Side-chain edits to a minibinder against a HIT family hydrolase

The surface that the binder covers on this HIT family hydrolase, from the PVC group, spans several strands, the neighbouring loops and a short helix. It presents tyrosines, histidines and glycine-rich backbone to a 76-residue helical minibinder, which starts out resting mainly on its helix 4. None of these binders has been made or tested; all structures and effects on binding are predictions.

Target sequence: MKNLWAPWRIAYIQEHSKETGCFLCNAFQDNQDEKHHIVARGKECFCILNKYPYSSGHLMVAPNRHKPDISDLTEHEMLEIMKLTRSMKDLLTTIMKPEGFNLGVNLGKSAGAGLIGHFHLHIVPRWNGDTNFMPVISEVKVIPQSLEDLYKEFKKHI

Starting binder sequence: GILEEAARLIREKGKEEPEKIVELMEELAEKYKNDPEMRERIAEEVMEAIREFERNQGDVWKFLAFQDTLMELGLI

Modelled complex:
């Protein structure tokens, strides 16, 4: 039965099909941070958990405004994004003790990103041998600790 | 169709043809803009292709970029 398999997925799909196409704008404007997993808000930017993470604890930091390119950001936005990135990287270090990080952005179609997107900086914690989630649990397809549990852990330290 | 071509290009040419791949994703999102079930199918198949690409090529940045495109297009 469709309604037994993933009720939260159905509600999520219906909600976003009624909104604009920008997930980050919708999450920011809805002002329901626990629902959207916004872990921190600054004056001009916010940090949100990636729902389809590369690795556990994968975060994104984005300006509040829908601007696609780093050239569209004010100097104040650039500073605030980097300050929040620093804070969230330090928090990830405390909570999860990653062995390293990938920090950065993709811009433009040749990098594989769209031209009209919402600028965001990825914070990807890394552990040796973490090339994908499957090798760690290869004999069982176990869903990782819920995004909700991870969100609550972050909020304990903010 | 376009979905099969996009998934194939991601798996086979993810590093070499990112612009074409993004253009195919944009075409899919527009073609099925009013079809939530097909949009969910697109997201699942494209994400699976992206994960397979990552397993074979280890390119975190292309993984993120293609995922970002799906998010931009409202597919995830």

Each step edits the template, the best design so far, and is compared with it. Edits always name binder residues.

Step 1 combines E37Y, R55Y and V60I. Binder E37 has no stable partner, R55 grazes target N132, and V60 lies against target Y54. The variant is level with the template in silico and is set aside. I60 extends to target N102 and V124, but neither new tyrosine finds a substantial contact.

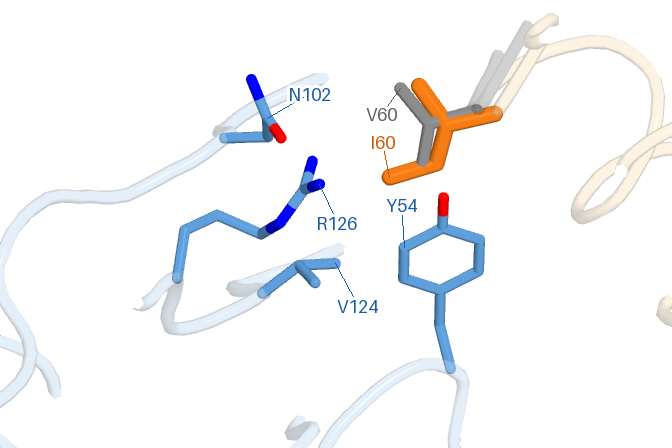
V60I beside target Y54, N102, V124 and R126, with the old side chain gray, the new one orange and target residues blue. Each close-up shows one of several predicted models, with close polar atoms joined by dashes; the text follows the consensus of the predictions, so the two can differ.

Step 2 makes P18H, L64F and F66M, at positions touching target S110, H122 with V124, and G112, respectively. In silico the variant underperforms, and the template stays. No reliable binding arrangement emerges, so contacts cannot explain the loss.

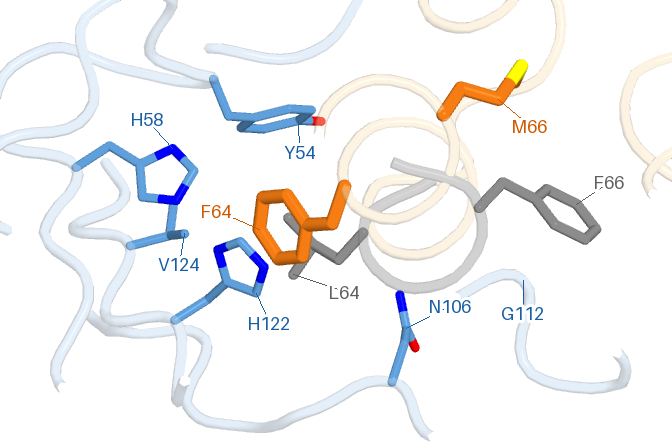
L64F and F66M with target H58, G112, H122 and V124.

Step 3 brings F63I, L64F and A65S to helix 4, where F63 meets target Y54, L64 meets H122 and V124, and A65 meets N106 and G112. This set underperforms in silico and is dropped. Its placement is also uncertain. The shared L64F suggests limited room at that position, although the edit is not isolated.

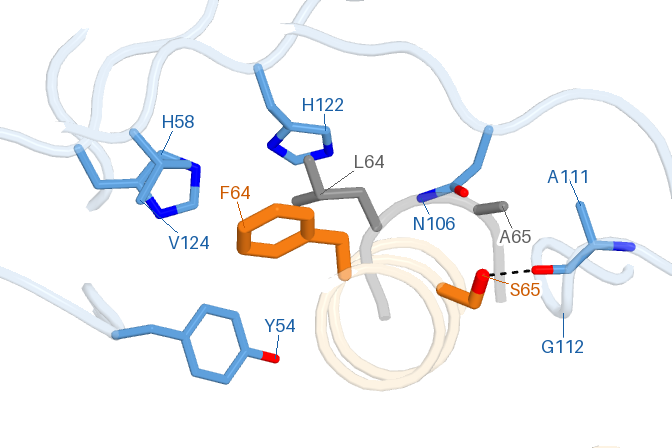
L64F and A65S near target N106, G112, H122 and V124.

Step 4 is the single edit M71Q, replacing a methionine that rests on target F23 and M60. It outperforms the template in silico and is carried forward. Q71 lies against target F23 and Y52, while binder W61 gains target H122 and L64 gains H58. Hydrogen bonds from binder Q67 to target N50 and from E72 to G114 disappear. A polar tip may suit position 71, or the benefit may come from the resettled helix.

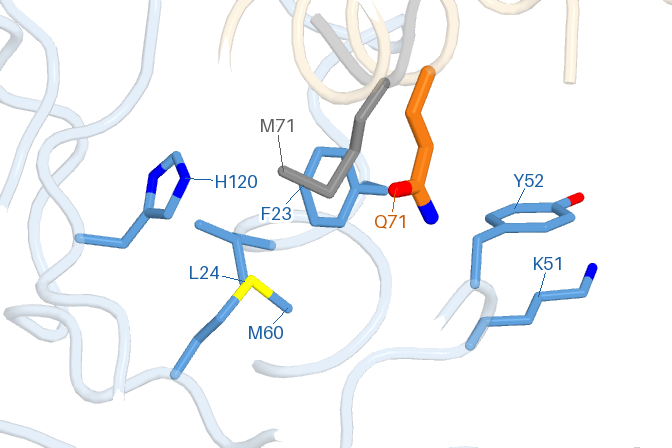
M71Q among target F23, Y52 and M60.

Step 5 applies K62R, Q67L and I76L. Binder K62 touches target A111; Q67 and I76 touch target Y52, with Q67 also hydrogen-bonding to its backbone. The template is kept, as the variant underperforms in silico. R62 bonds to the A111 backbone and both leucines reach Y52, but the Q67 bond is gone, as is a backbone bond between binder E19 and target K109. These losses may outweigh the gain.

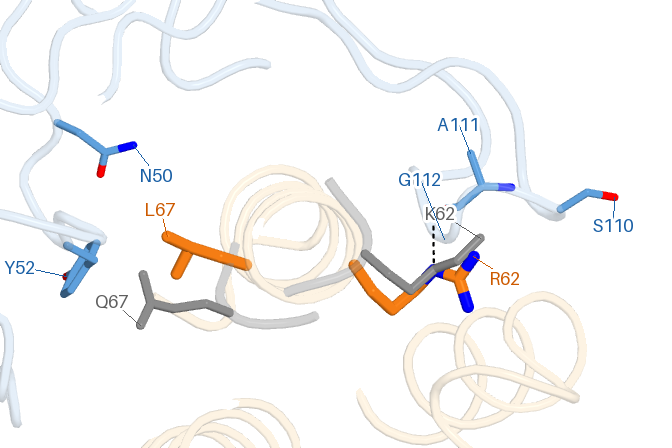
K62R and Q67L with target Y52 and A111.

Step 6, Q71Y, replaces the glutamine lying on target F23 and Y52. The two designs perform alike in silico, so Q71 stays. The tyrosine keeps F23 and hydrogen-bonds to target N50, while the neighbouring contacts gained in step 4 lapse. Both residues offer a polar tip, which may be what this site favors.

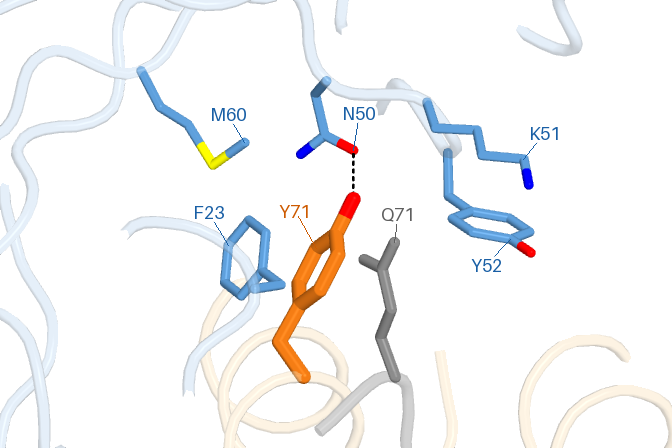
Q71Y beside target F23, N50 and Y52.

Step 7 introduces F66L, Q67M and E72L, whose original residues contact target G112, Y52 and F23, respectively. The result underperforms in silico and is discarded. The binder moves: L66 only skims G112, M67 stays on Y52 without the hydrogen bond, and L72 turns to target I116. Binder T69 also loses its bond to the target G114 backbone, so a looser hold on that loop is a possible cause.

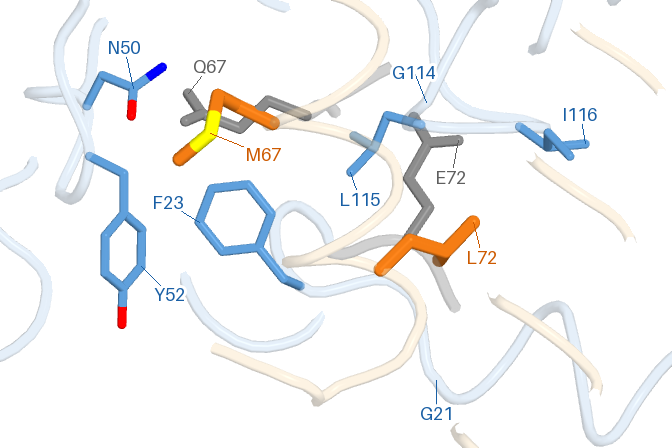
E72L and Q67M near target F23, Y52, G114 and I116.

Step 8 joins V60I, A65L and Q67I. Binder V60 sits on target Y54, A65 on N106 and G112, and Q67 on Y52. Together the edits outperform the template in silico, and all are adopted. I60 adds target N102 and V124, L65 covers G112 and A113, and I67 retains Y52. Fuller hydrophobic packing probably helps, since glycine and alanine leave room for a larger partner. No edit can take sole credit, but the Q67 hydrogen bond appears dispensable.

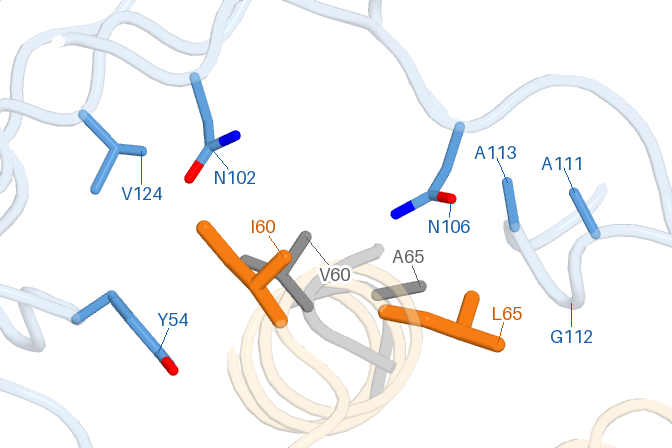
A65L and V60I with target Y54, N102, G112, A113 and V124.

Step 9 makes E26Q, R51F and E72Y. In the template these residues only brush the target: E26 at K109, R51 at K141, and E72 at F23, G117, H118 and H120. The variant outperforms in silico and becomes the template. The binder shifts, placing Q26 on target L115 and F51 on R9. Y72 contacts target G21, C22, L115 and I116, with a backbone-to-backbone hydrogen bond to G21, and binder E19 forms a salt bridge with target K109. Exchanging marginal charged residues for ones that bury surface plausibly explains the joint gain.

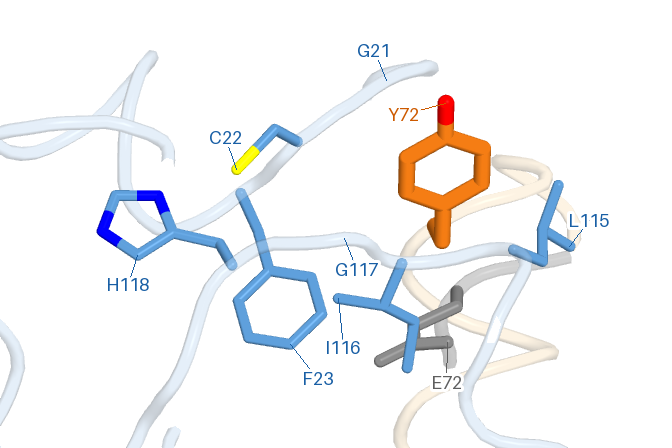
E72Y among target G21, C22, L115 and I116.

Step 10 combines E48Y, E54I and G74Y. Binder E48 has no lasting contact, E54 rests on and hydrogen-bonds to target Y54, and G74 skirts target K18, E19 and T20. It underperforms by a wide margin in silico and is rejected. Y48 reaches target R9, but I54 and Y74 hold nothing steadily, and the displaced binder loses its salt bridge to K109. Removing the bond to Y54 or the flexible glycine could be responsible.

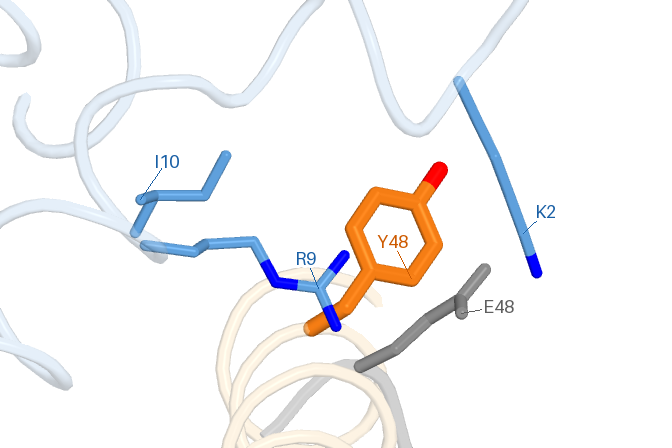
E48Y near target K2, R9 and I10.

Step 11 applies I60W, F63V and G74H. Binder I60 touches target Y54, N102 and V124, F63 touches Y54, and G74 is at the interface edge. In silico this variant underperforms heavily, leaving the template unchanged. W60 keeps the same partners, V63 adds target F133, and H74 bonds to the target G21 backbone. However, the binder shifts, and its M47, F51 and W61 leave target I13, R9 and N102, respectively. The bulky tryptophan or the loss of glycine may force this movement.

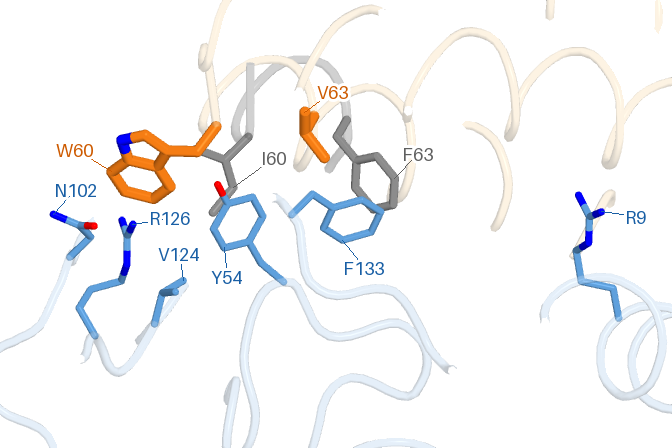
I60W and F63V with target Y54, N102, V124 and F133.

Step 12, W61L, shrinks a residue that spans target N102, L103, G104 and H122 and makes a backbone hydrogen bond with N106. Performance in silico is essentially unchanged, and W61 is retained. Leucine keeps G104 and the backbone bond, while binder L65 picks up N106. The large ring therefore seems optional.

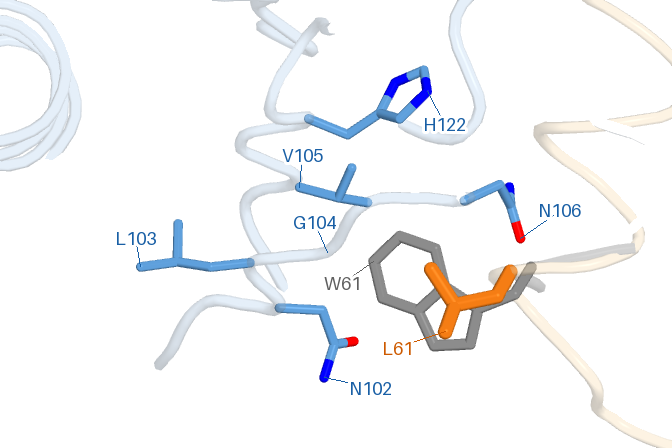
W61L against target N102, G104, N106 and H122.

Step 13 makes E48A, E54I and I60M. Binder E48 is free, E54 bonds to target Y54, and I60 touches Y54, N102 and V124. The combination underperforms in silico and is not kept. A48 remains free, M60 keeps the same partners, and I54 contacts target Y54 and M134. Isoleucine cannot accept a hydrogen bond from the tyrosine hydroxyl, a possible cost shared with step 10.

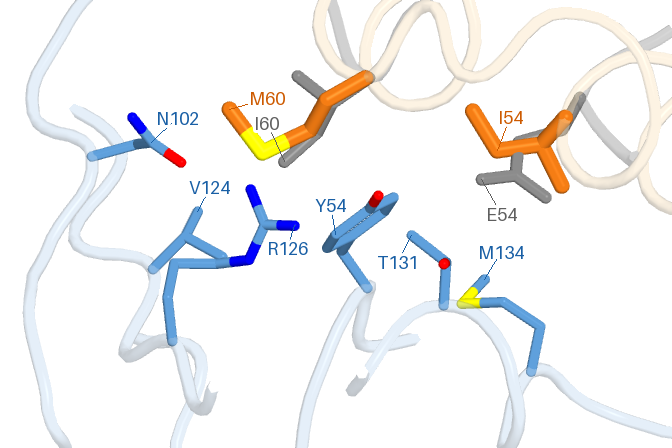
I60M and E54I near target Y54, N102, V124 and M134.

Step 14 introduces E54D, Y72F and I76Q. Binder E54 engages target Y54, Y72 lies on G21, C22, L115 and I116, and I76 covers I13 and Y52. A large loss follows: the variant underperforms in silico and is dropped. Its position on the target is unresolved. A shorter acid, a missing hydroxyl or a polar residue on a hydrophobic patch might each contribute.

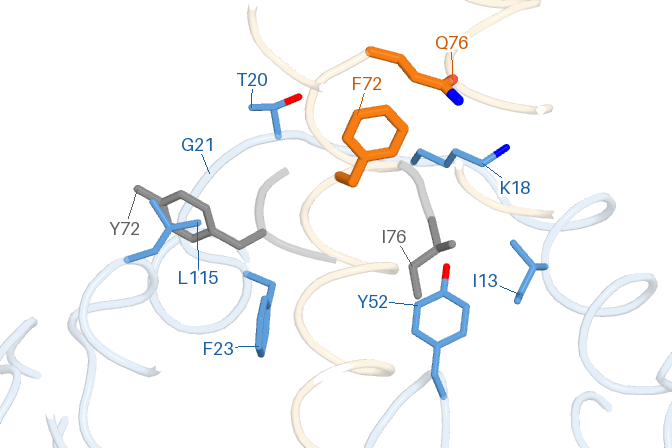
Y72F and I76Q overlaid on the template's arrangement, with target I13, G21, Y52 and L115.

Step 15, E44Q, neutralizes a residue that grazes target I10. It matches the template in silico and is not adopted. Q44 sits closer against I10 and binder E40 bonds to target Q14, but F51 leaves target R9, so the changes may cancel.

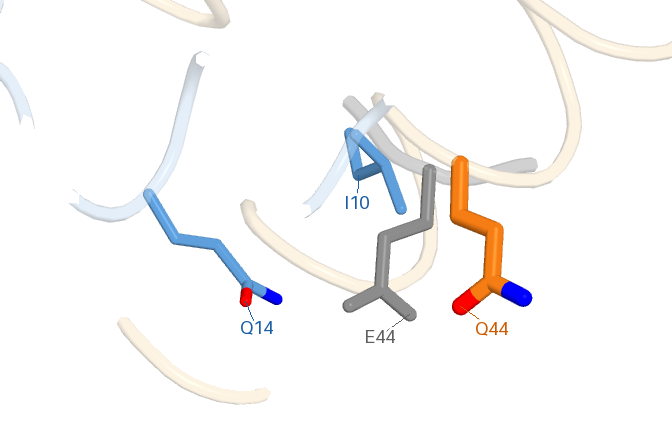
E44Q beside target I10 and Q14.

Step 16 combines E44K, L64N and L75H. Binder E44 and L75 lightly touch target I10 and K18, whereas L64 sits against H58 and H122. The variant severely underperforms in silico, and the template stands. No dependable complex is predicted. Burying a polar asparagine at the interface centre is a plausible but unproven cause.

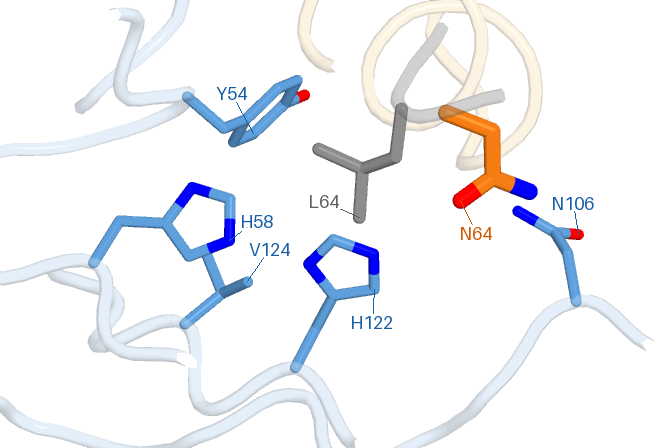
L64N overlaid on the template's arrangement, with target H58, H122 and V124.

Step 17, E19N, replaces the binder's salt-bridge partner for target K109. There is no clear difference in silico, and E19 remains. N19 still touches the lysine without the charge pair, which suggests that this bridge contributes little.

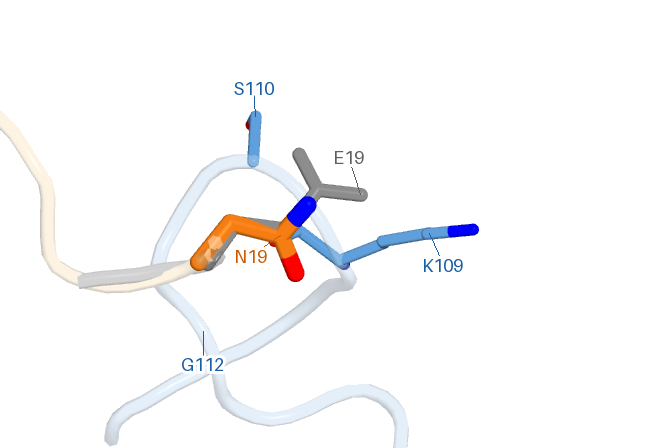
E19N near target K109, S110 and G112.

Step 18 applies E19R, V22I and L64F. Binder E19 pairs with target K109, V22 touches G112 and L115, and L64 touches H58 and H122. The edits underperform in silico and are discarded. R19 puts a like charge beside K109, I22 keeps its partners, and F64 additionally reaches target Y54 and V124. Binder P18 and F51 lose target A111 and R9. Charge repulsion or crowding by the ring may be to blame.

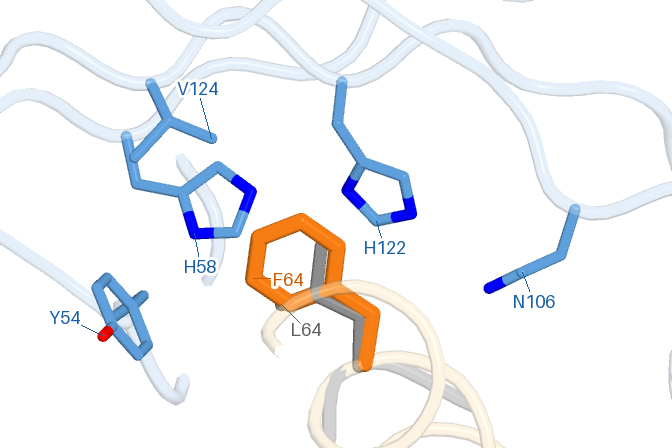
L64F among target Y54, H58, H122 and V124.

The best design overall is the template from step 9, carrying E26Q, R51F, V60I, A65L, Q67I, M71Q and E72Y. It far outperforms the starting binder in silico, and its interface is predicted with confidence.

Final binder sequence: GILEEAARLIREKGKEEPEKIVELMQELAEKYKNDPEMRERIAEEVMEAIFEFERNQGDIWKFLLFIDTLQYLGLI

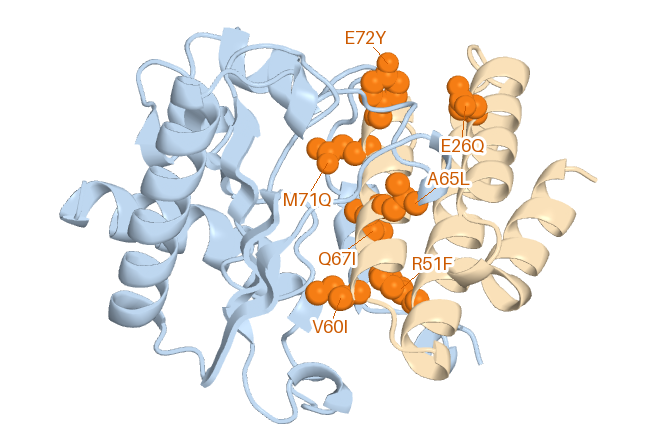
The final complex, with the target pale blue, the binder pale orange and side chains that differ from the start as orange spheres.

The predictions favor a largely hydrophobic helix 4 on this target. Binder I60 and F63 cover target Y54, I67 and I76 cover Y52, L64 meets H58 and H122, and L65 lies over G112 and A113. Position 61 accepts tryptophan or leucine, and position 71 suits glutamine or tyrosine, both with polar tips. Binder Y72, V22, Q26 and L73 gather around target L115, while M47 and F51 reach I13 and R9. Binder E54 hydrogen-bonds to target Y54, and D68, which is never varied, bonds to H120 and H122. The charges at binder positions 19 and 44 can be neutralized with little predicted effect.

The predictions disfavor designs that replace binder E54 or G74, put phenylalanine or asparagine at 64, or put tryptophan or methionine at 60. Each of these edits appears only in combination with others, so the individual warnings remain tentative.